Engineer: The target is a bacterial glyoxalase/bleomycin resistance protein/dioxygenase.

Target sequence: MSAAKGVLGVRAFIPARDFALSQRFYAALGFEAGHVDAQVAVLTLGESGIILQNYYEKAFAENCMVQLMVEDVDDWWARAVPPGLAAEFDVQHPKPPVMQSWGLKVGFIWDPSGVLWHVTQRPA

Starting binder: SLVEAVAAYLEDEGREEEFFKALESSPNFIPGAPELAAFVRERFRSLEPEVRRLVIRALRRSADSFDGFSPMQFLQAVLFIMARLTELYERRR

Modelled complex:
């Protein structure tokens, strides 16, 4: 366990086509903002997080995927995903969690830049 | 469909040129995409036959879940799914 001792989490750098819109999107999902300036926003959710960048490349954003591991995905989804998310932020309609044929229960959320989140239930 | 196109490609059914043309036409194409597709098929071919069948079945059973994926997001997801199903198969042996 020596390498794991003292680790507080990991944060991925995520592009934003519209930096302000993406900040509002992640706030709507319950992310908390730490440091924010003109170029980056540190956004956290529990011990997970992202570093939102005021930088956008279509190929970067639309090929980016992030896996968010949760203990109970139905409970998390009910608490965190507003019913009007797609309409408010003009994103693809989220796909609620279902047990996938590869043995993980997964819901899918697209952010305003096309970044795809796999919200995945911790396996038993 | 995207699932059927990728499944045919993975099973080496002689449609490579059509598949690569479609991939290169993707709105989110990146220069490494053909190499990713080739890598995914190479990894698929290295799987035990039973695992290969499980992968194809899983992709088809979950086809509705992939609606909205870009081709590149789907290819990356297939790589993960192959690894996951290999792990599950090995645990059951």
């Amino acid at each position: 366990m020596s390498a794991a001792k003292g680790v507080l989490g990991v944060r991925a750098f995520i592009p934003a086509r519209d930096f302000a819109l993406s900040q509002r999107f992640y706030a709507a999902l319950g992310f908390e903002a730490g440091h924010v300036d003109a170029q980056v926003a540190v956004l956290t959710l529990g011990e997970s997080g992202i570093i939102l960048q005021n930088y956008y490349e279509k190929a970067f954003a639309e090929n980016c995927m992030v896996q968010l591991m949760v203990e109970d995905v139905d409970d998390w989804w009910a608490r965190a995903v507003p019913p009007g998310l797609a309409a408010e932020f003009d994103v693809q309609h989220p796909k609620p969690p279902v047990m996938q044929s590869w043995g993980l229960k997964v819901g899918f959320i697209w952010d305003p830049s096309g970044v795809l989140w796999h919200v995945t239930q911790r396996p038993a | 469909s995207l699932v059927e196109a990728v499944a045919a490609y993975l099973e080496d059914e002689g449609r490579e040129e059509e598949f690569f043309k479609a991939l290169e036409s993707s709105p989110n194409f990146i220069p490494g995409a053909p190499e990713l597709a080739a890598f995914v098929r190479e990894r698929f071919r290295s799987l035990e036959p039973e695992v290969r069948r499980l992968v194809i079945r899983a992709l088809r059973r979950s086809a509705d879940s992939f609606d909205g994926f870009s081709p590149m997001q789907f290819l990356q997801a297939v790589l993960f799914i192959m690894a996951r199903l290999t792990e599950l198969y090995e645990r059951r042996r």

Analyst: Every structure and binding outcome here is predicted rather than measured.

Engineer: The first replacement is I81→L, in binder helix 5, where isoleucine rests against the target's W102. I need a binder at least as good as the starting design. Is this one predicted to clear that bar?

Analyst: No, it falls short. Leucine still meets W102, and binder N28 and A58 gain hydrogen bonds, but binder S62 loses its bonds to target Q100 and the S101 backbone. Leucine's different branching may shift the fit around the tryptophan.

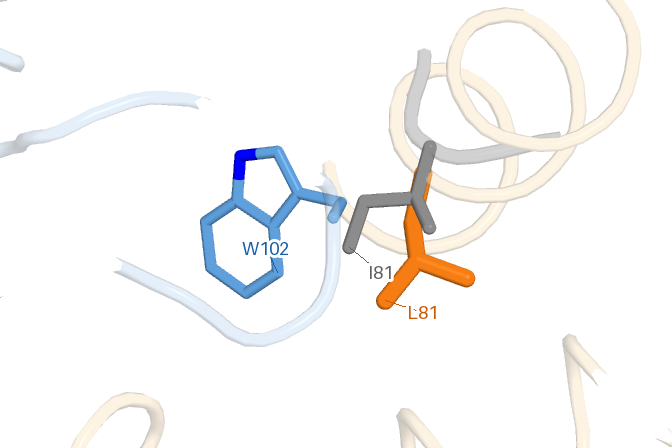
I81→L beside target W102, with the old side chain gray, the new one orange and the target blue. Dashes in these pictures mark polar contacts in a single prediction; the text counts only contacts that most of the models share.

Engineer: Would F69→A + F80→W + L88→E tighten or loosen the modelled grip? Loop residue F69 nestles among target F108, W110, L116 and H118. In helix 5, F80 touches target L104, while L88 grazes W102 and G103.

Analyst: Loosen it greatly, with no reliable placement on the target. Stripping the ring from that largely aromatic patch is a plausible cause, though the other replacements may contribute.

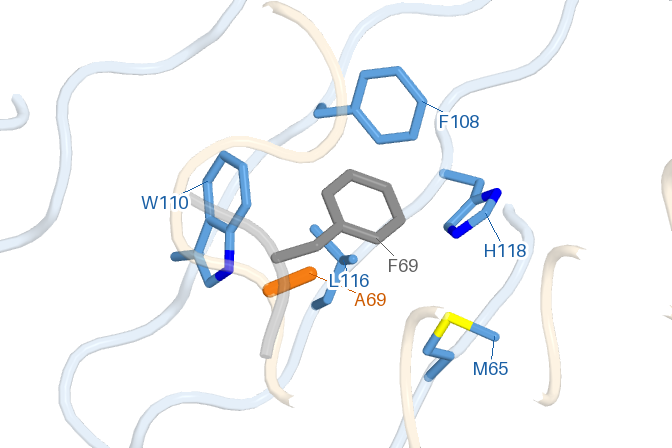
F69→A with target F108, W110, L116 and H118.

Engineer: L85, also in helix 5, leans on target W102. Would L85→Y be expected to bind weaker or stronger?

Analyst: Much weaker, most likely, and no dependable complex emerges. Tyrosine's longer, rigid side chain and polar hydroxyl may not fit where leucine does.

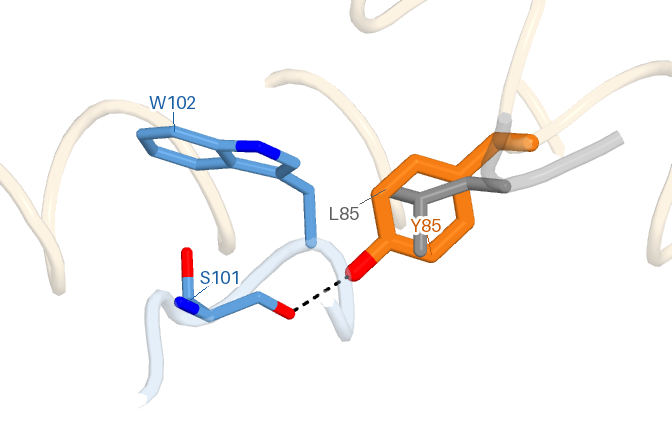
L85→Y near target S101 and W102.

Engineer: Does A58→F + I81→K + L85→V meet the bar? A58, in helix 4, touches target S101, and the other two flank W102.

Analyst: No, the prediction falls far below it and leaves the binding mode uncertain. Crowding at S101, a charge beside the tryptophan and valine's shorter reach are all possible causes.

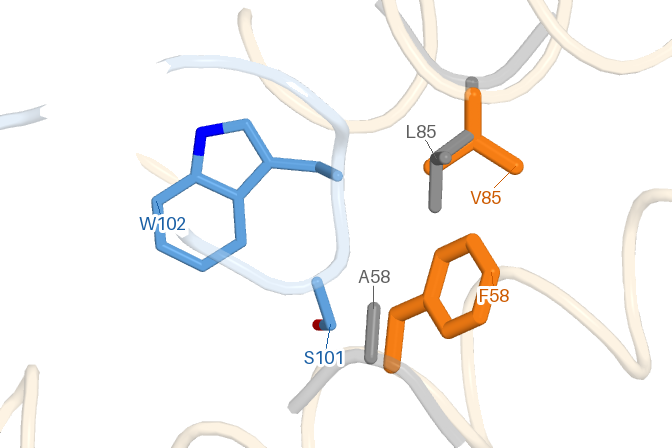
A58→F and L85→V near target S101 and W102.

Engineer: What does E13→P + S62→D + Q76→R do to the grip? Loop residue E13 has no lasting target contact. S62, in helix 4, hydrogen-bonds to target Q100 and S101 and touches W102. Q76, in helix 5, lies against target M65.

Analyst: It is predicted to tighten it, so this becomes the current lead. D62 keeps the S101 bonds and fits against Q100 and W102, R76 bonds to the side chain and backbone of target N63, and P13 stays clear of the target. Arginine's reach and aspartate's hydrogen-bond acceptors may both help, but their effects cannot be separated.

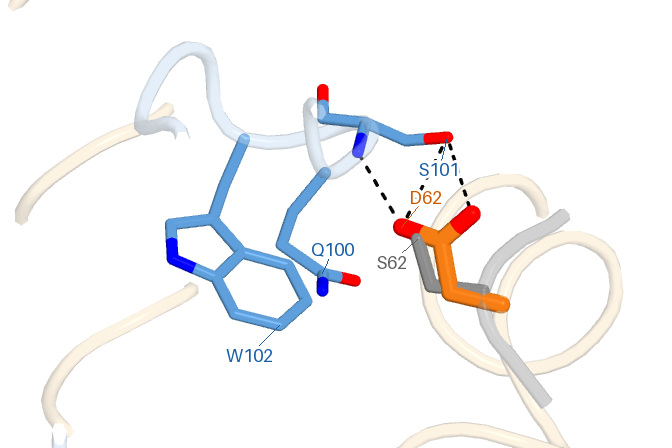
S62→D with target Q100, S101 and W102.

Engineer: Is F69→M weaker or stronger than the current lead? It replaces the ring that contacts target F108, W110, L116 and H118.

Analyst: Far weaker in the prediction. Methionine reaches F108 and L116 but misses W110 and H118. A flexible hydrophobic chain apparently cannot stand in for a broad, flat ring here.

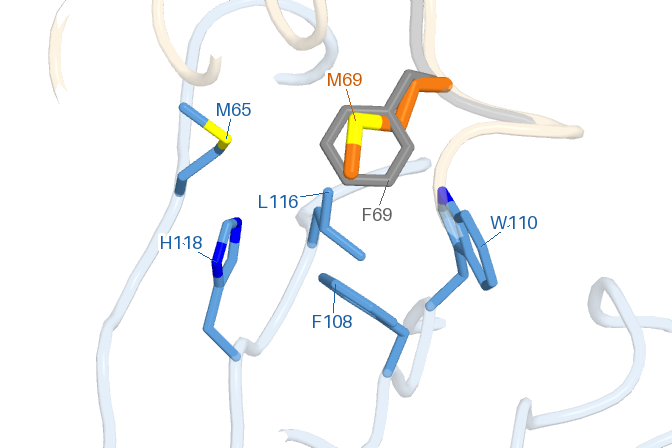
F69→M with target F108, W110, L116 and H118.

Engineer: Is A58→L + F69→L + Q73→E at least as good as the current lead? A58 touches target S101, and F69 fills the aromatic patch. Q73, in helix 5, bonds to the backbone of target E62, C64 and G114.

Analyst: No, it is predicted to be far worse, without a trustworthy pose. Glutamate cannot donate hydrogen bonds to backbone carbonyls as glutamine can, and it brings negative charge near E62. Losing the F69 ring could matter just as much.

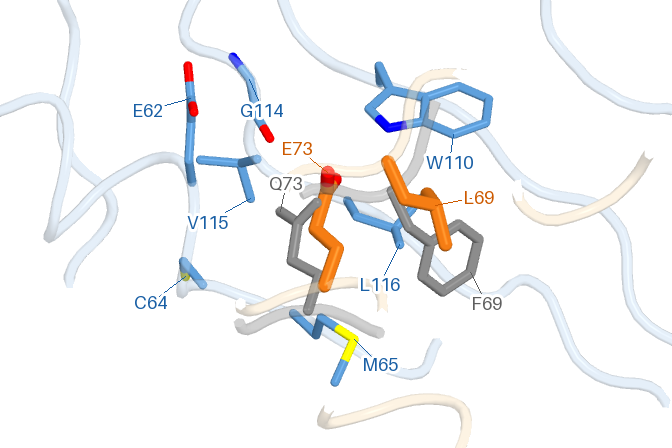
Q73→E and F69→L laid onto the earlier design's pose, near target E62, C64, W110, G114 and L116.

Engineer: Would I81→V, at the contact with target W102, tighten or loosen the hold?

Analyst: Loosen it sharply, by the prediction. Valine still touches W102, but binder G68 loses a backbone bond to target W110. Together with the leucine result, this suggests that both size and shape matter at 81, though the contacts hardly explain so large a drop.

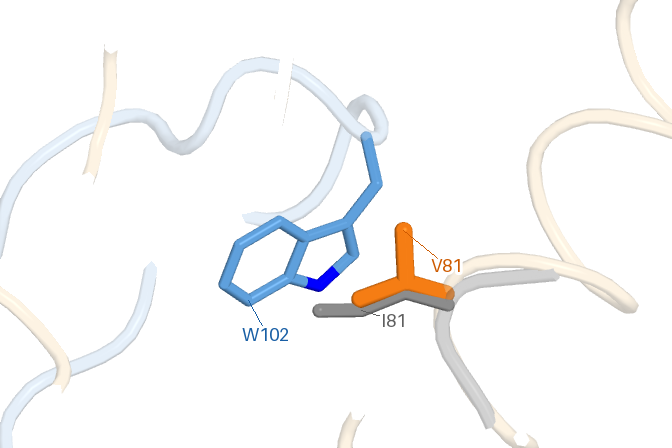
I81→V beside target W102.

Engineer: Is A58→V + G68→Q + I81→M weaker or stronger? A58 and I81 touch target S101 and W102 respectively, and the backbone of loop residue G68 bonds to target Q92 and W110.

Analyst: Much weaker is the prediction, with no convincing docking. Glycine may allow a loop shape that glutamine resists, but position 81 is already known to be sensitive.

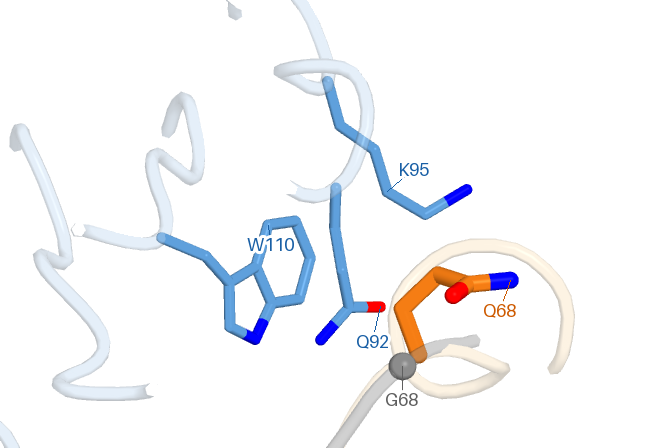
G68→Q near target Q92, K95 and W110.

Engineer: Does D62→E + S65→M + R76→K clear the bar? D62 bonds to target S101, S65 in helix 4 to Q100, and R76 to N63.

Analyst: No, its computed binding falls far short. E62 and K76 in the binder keep their bonding partners, but binder E62 slips off target Q100, and the new methionine trades the Q100 bond for contact with F108. Losing hold of Q100 may be the cost, though no replacement is isolated.

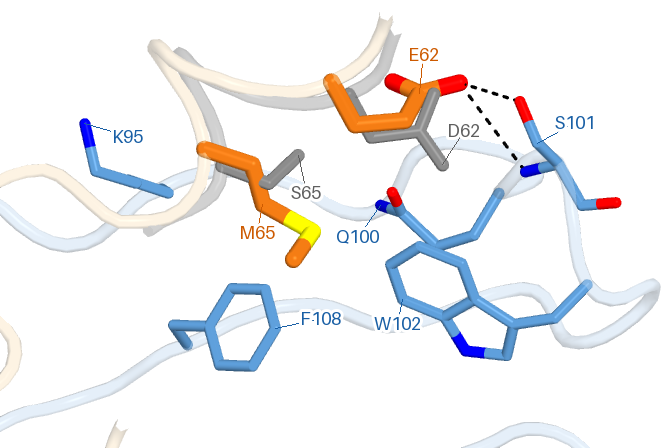
D62→E and S65→M with target Q100, S101, W102 and F108.

Engineer: F80 lies against target L104. Does F80→Q tighten or loosen the grip?

Analyst: The expected grip is far looser, and the binder finds no reliable position. A polar amide is probably a poor substitute for a ring covering leucine.

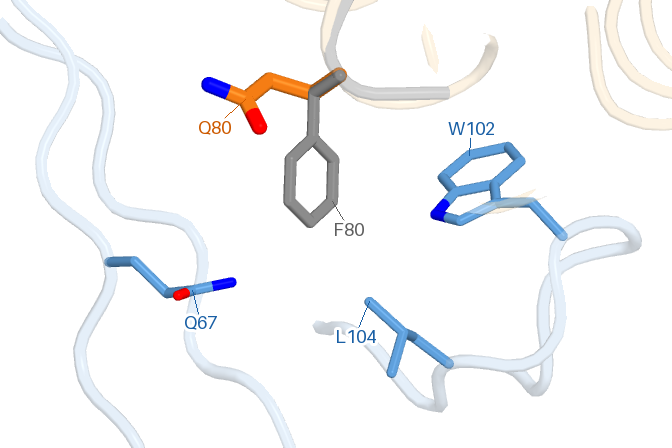
F80→Q near target Q67, W102 and L104.

Engineer: R84, in helix 5, bonds to the backbone of target W102 and G103 and lies along W102 and L104. Would R84→T bind weaker or stronger?

Analyst: Far weaker, the prediction says. Threonine retains only the W102 contact. It seems too short for arginine's double job of covering hydrophobic side chains with its stem and bonding to backbone with its tip.

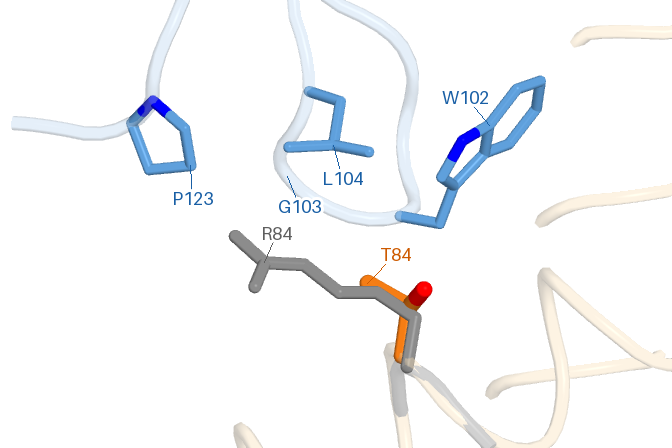
R84→T with target W102, G103 and L104.

Engineer: Can N28→G + R76→N + I81→V match the current lead? Loop residue N28 only brushes target K58 and E62, R76 bonds to N63, and I81 touches W102.

Analyst: No, it is predicted to fall short. G28 stays peripheral and V81 still meets W102, while N76 loses the N63 bonds, presumably for lack of reach. The drop is smaller than with I81→V alone, which the contacts don't explain.

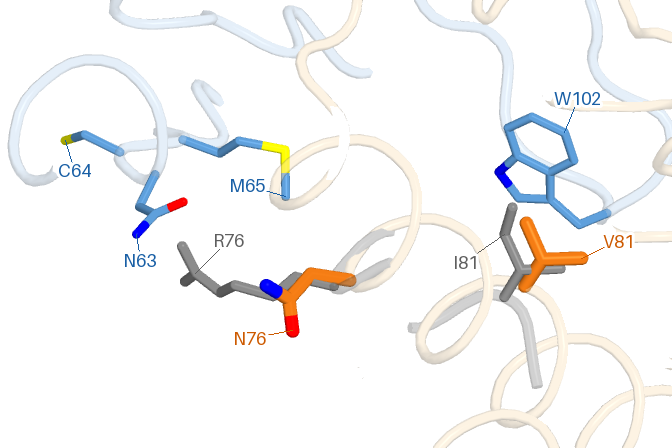
R76→N and I81→V with target N63, M65 and W102.

Engineer: Is the grip tighter or looser with R61→S + G68→L + I81→D? R61, in helix 4, skims target S101, G68 bonds to Q92 and W110, and I81 rests on W102.

Analyst: Far looser as modelled, with no credible arrangement. Aspartate puts a charge at a hydrophobic contact and leucine may strain the glycine loop. Either could be enough.

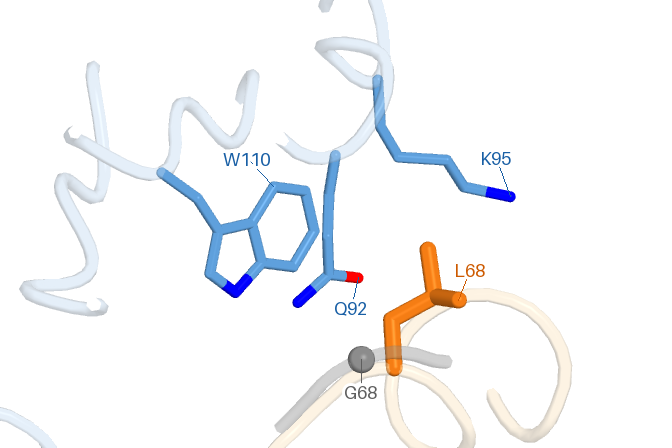
G68→L near target Q92, K95 and W110.

Engineer: Would I30→R + F69→L + L85→Q be weaker or stronger? Loop residue I30 touches target A59 and E62, F69 sits in the aromatic patch, and L85 meets W102.

Analyst: Much weaker, most likely, and the predicted placement is unreliable. Two hydrophobic contacts turn polar as the ring disappears, so the blame cannot be pinned on one.

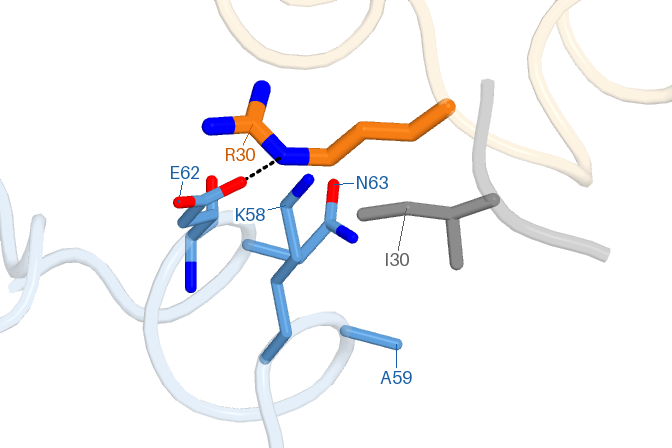
I30→R near target K58, A59, E62 and N63.

Engineer: Does N28→D reach the bar? The asparagine only just reaches target K58 and E62.

Analyst: Yes, it roughly matches it in the prediction, and the current lead stays. Aspartate is equally peripheral, and any attraction to K58 may be offset by E62. Binder G68 loses its bond to target W110 and S70 lets go of target E62, with no evident penalty.

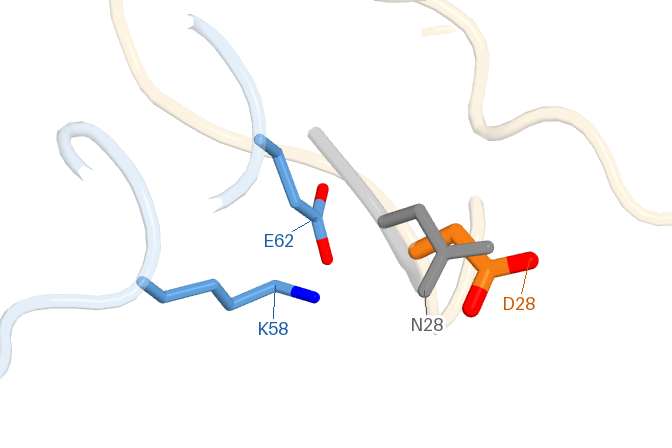
N28→D with target K58 and E62.

Engineer: Would I30→W + S65→H + L88→S tighten or loosen things? I30 contacts target A59 and E62, S65 bonds to Q100, and L88 sits at the fringe of W102 and G103.

Analyst: Loosen them greatly, according to the prediction, which settles on no firm pose. The bulkier side chains at 30 and 65 may crowd the target, though neither is tested alone.

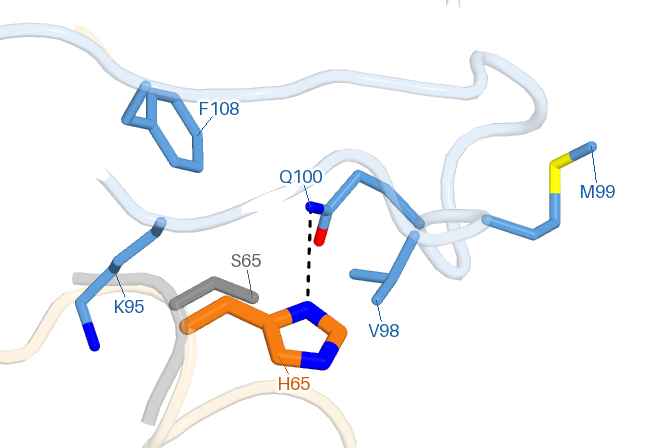
S65→H near target K95, Q100 and F108.

Engineer: Is N28→G + A37→G + A77→T weaker or stronger? N28 brushes target K58 and E62, A37 in helix 3 makes no steady contact, and A77 in helix 5 grazes target M65.

Analyst: Stronger, most likely, and this predicted gain makes it the current lead. T77 now meets target H118, while G28 scarcely touches the target and G37 stays away. Binder R76 loses its bond to the N63 side chain. Threonine may fill a small gap, but the glycines could also contribute.

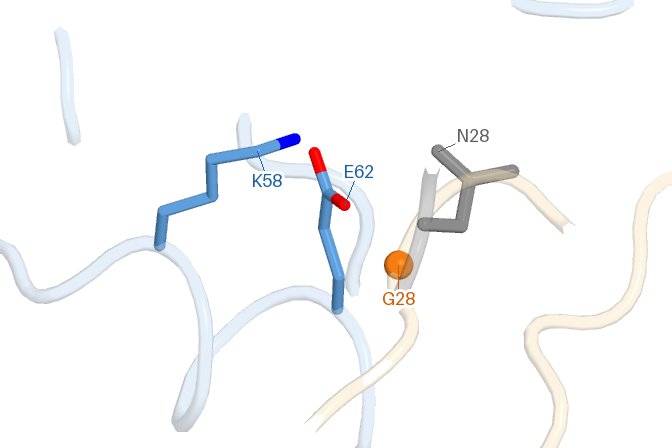
N28→G near target K58 and E62.

Engineer: Loop residue S70 bonds to target N63 and the backbone of E62. Is S70→L at least as good as the current lead?

Analyst: Yes, it is predicted to surpass it and is carried forward. Leucine gives up those bonds and lies against E62. Binder D67 gains a backbone bond to target K95, and Q73 gains a bond to W110. Leucine may cover glutamate's hydrocarbon stem and seat the loop better.

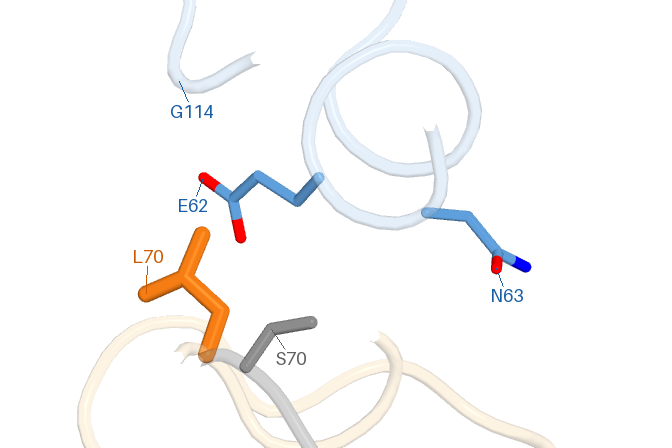
S70→L with target E62, N63 and G114.

Engineer: Which design is best overall?

Analyst: That last one, carrying E13→P + N28→G + A37→G + S62→D + S70→L + Q76→R + A77→T. Its predicted binding is far better than the start's, with a confidently modelled interface.

Final binder: SLVEAVAAYLEDPGREEEFFKALESSPGFIPGAPELGAFVRERFRSLEPEVRRLVIRALRRDADSFDGFLPMQFLRTVLFIMARLTELYERRR

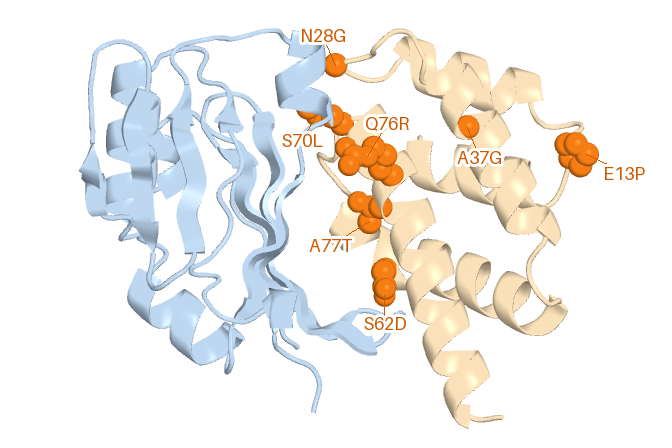
The final complex, with the target pale blue, the binder pale orange and side chains that differ from the start as orange spheres.

Engineer: What does this target want from a binder?

Analyst: The predictions favor hydrophobic contacts shaped to fit, supplied by helices 4 and 5 and the loop between them. Binder F69 provides a ring for target F108, W110 and L116. Binder F66, I81 and L85 surround target W102, and F80 covers L104. R84 needs its length to span both and bond to the backbone. Leucine is preferred to serine at 70, against target E62.

The favored polar contacts come from binder D62 at target S101, S65 at Q100, Q73 at the E62, C64 and G114 backbone, and R76 at N63. Glycine at 68 and threonine at 77 also belong to the best design. Evidence for all these is less direct, since they change only in combinations.

The predictions argue against removing the ring at 69, making 80 polar, shortening 84, putting tyrosine at 85, or even swapping isoleucine at 81 for leucine or valine. Peripheral position 28 appears more forgiving.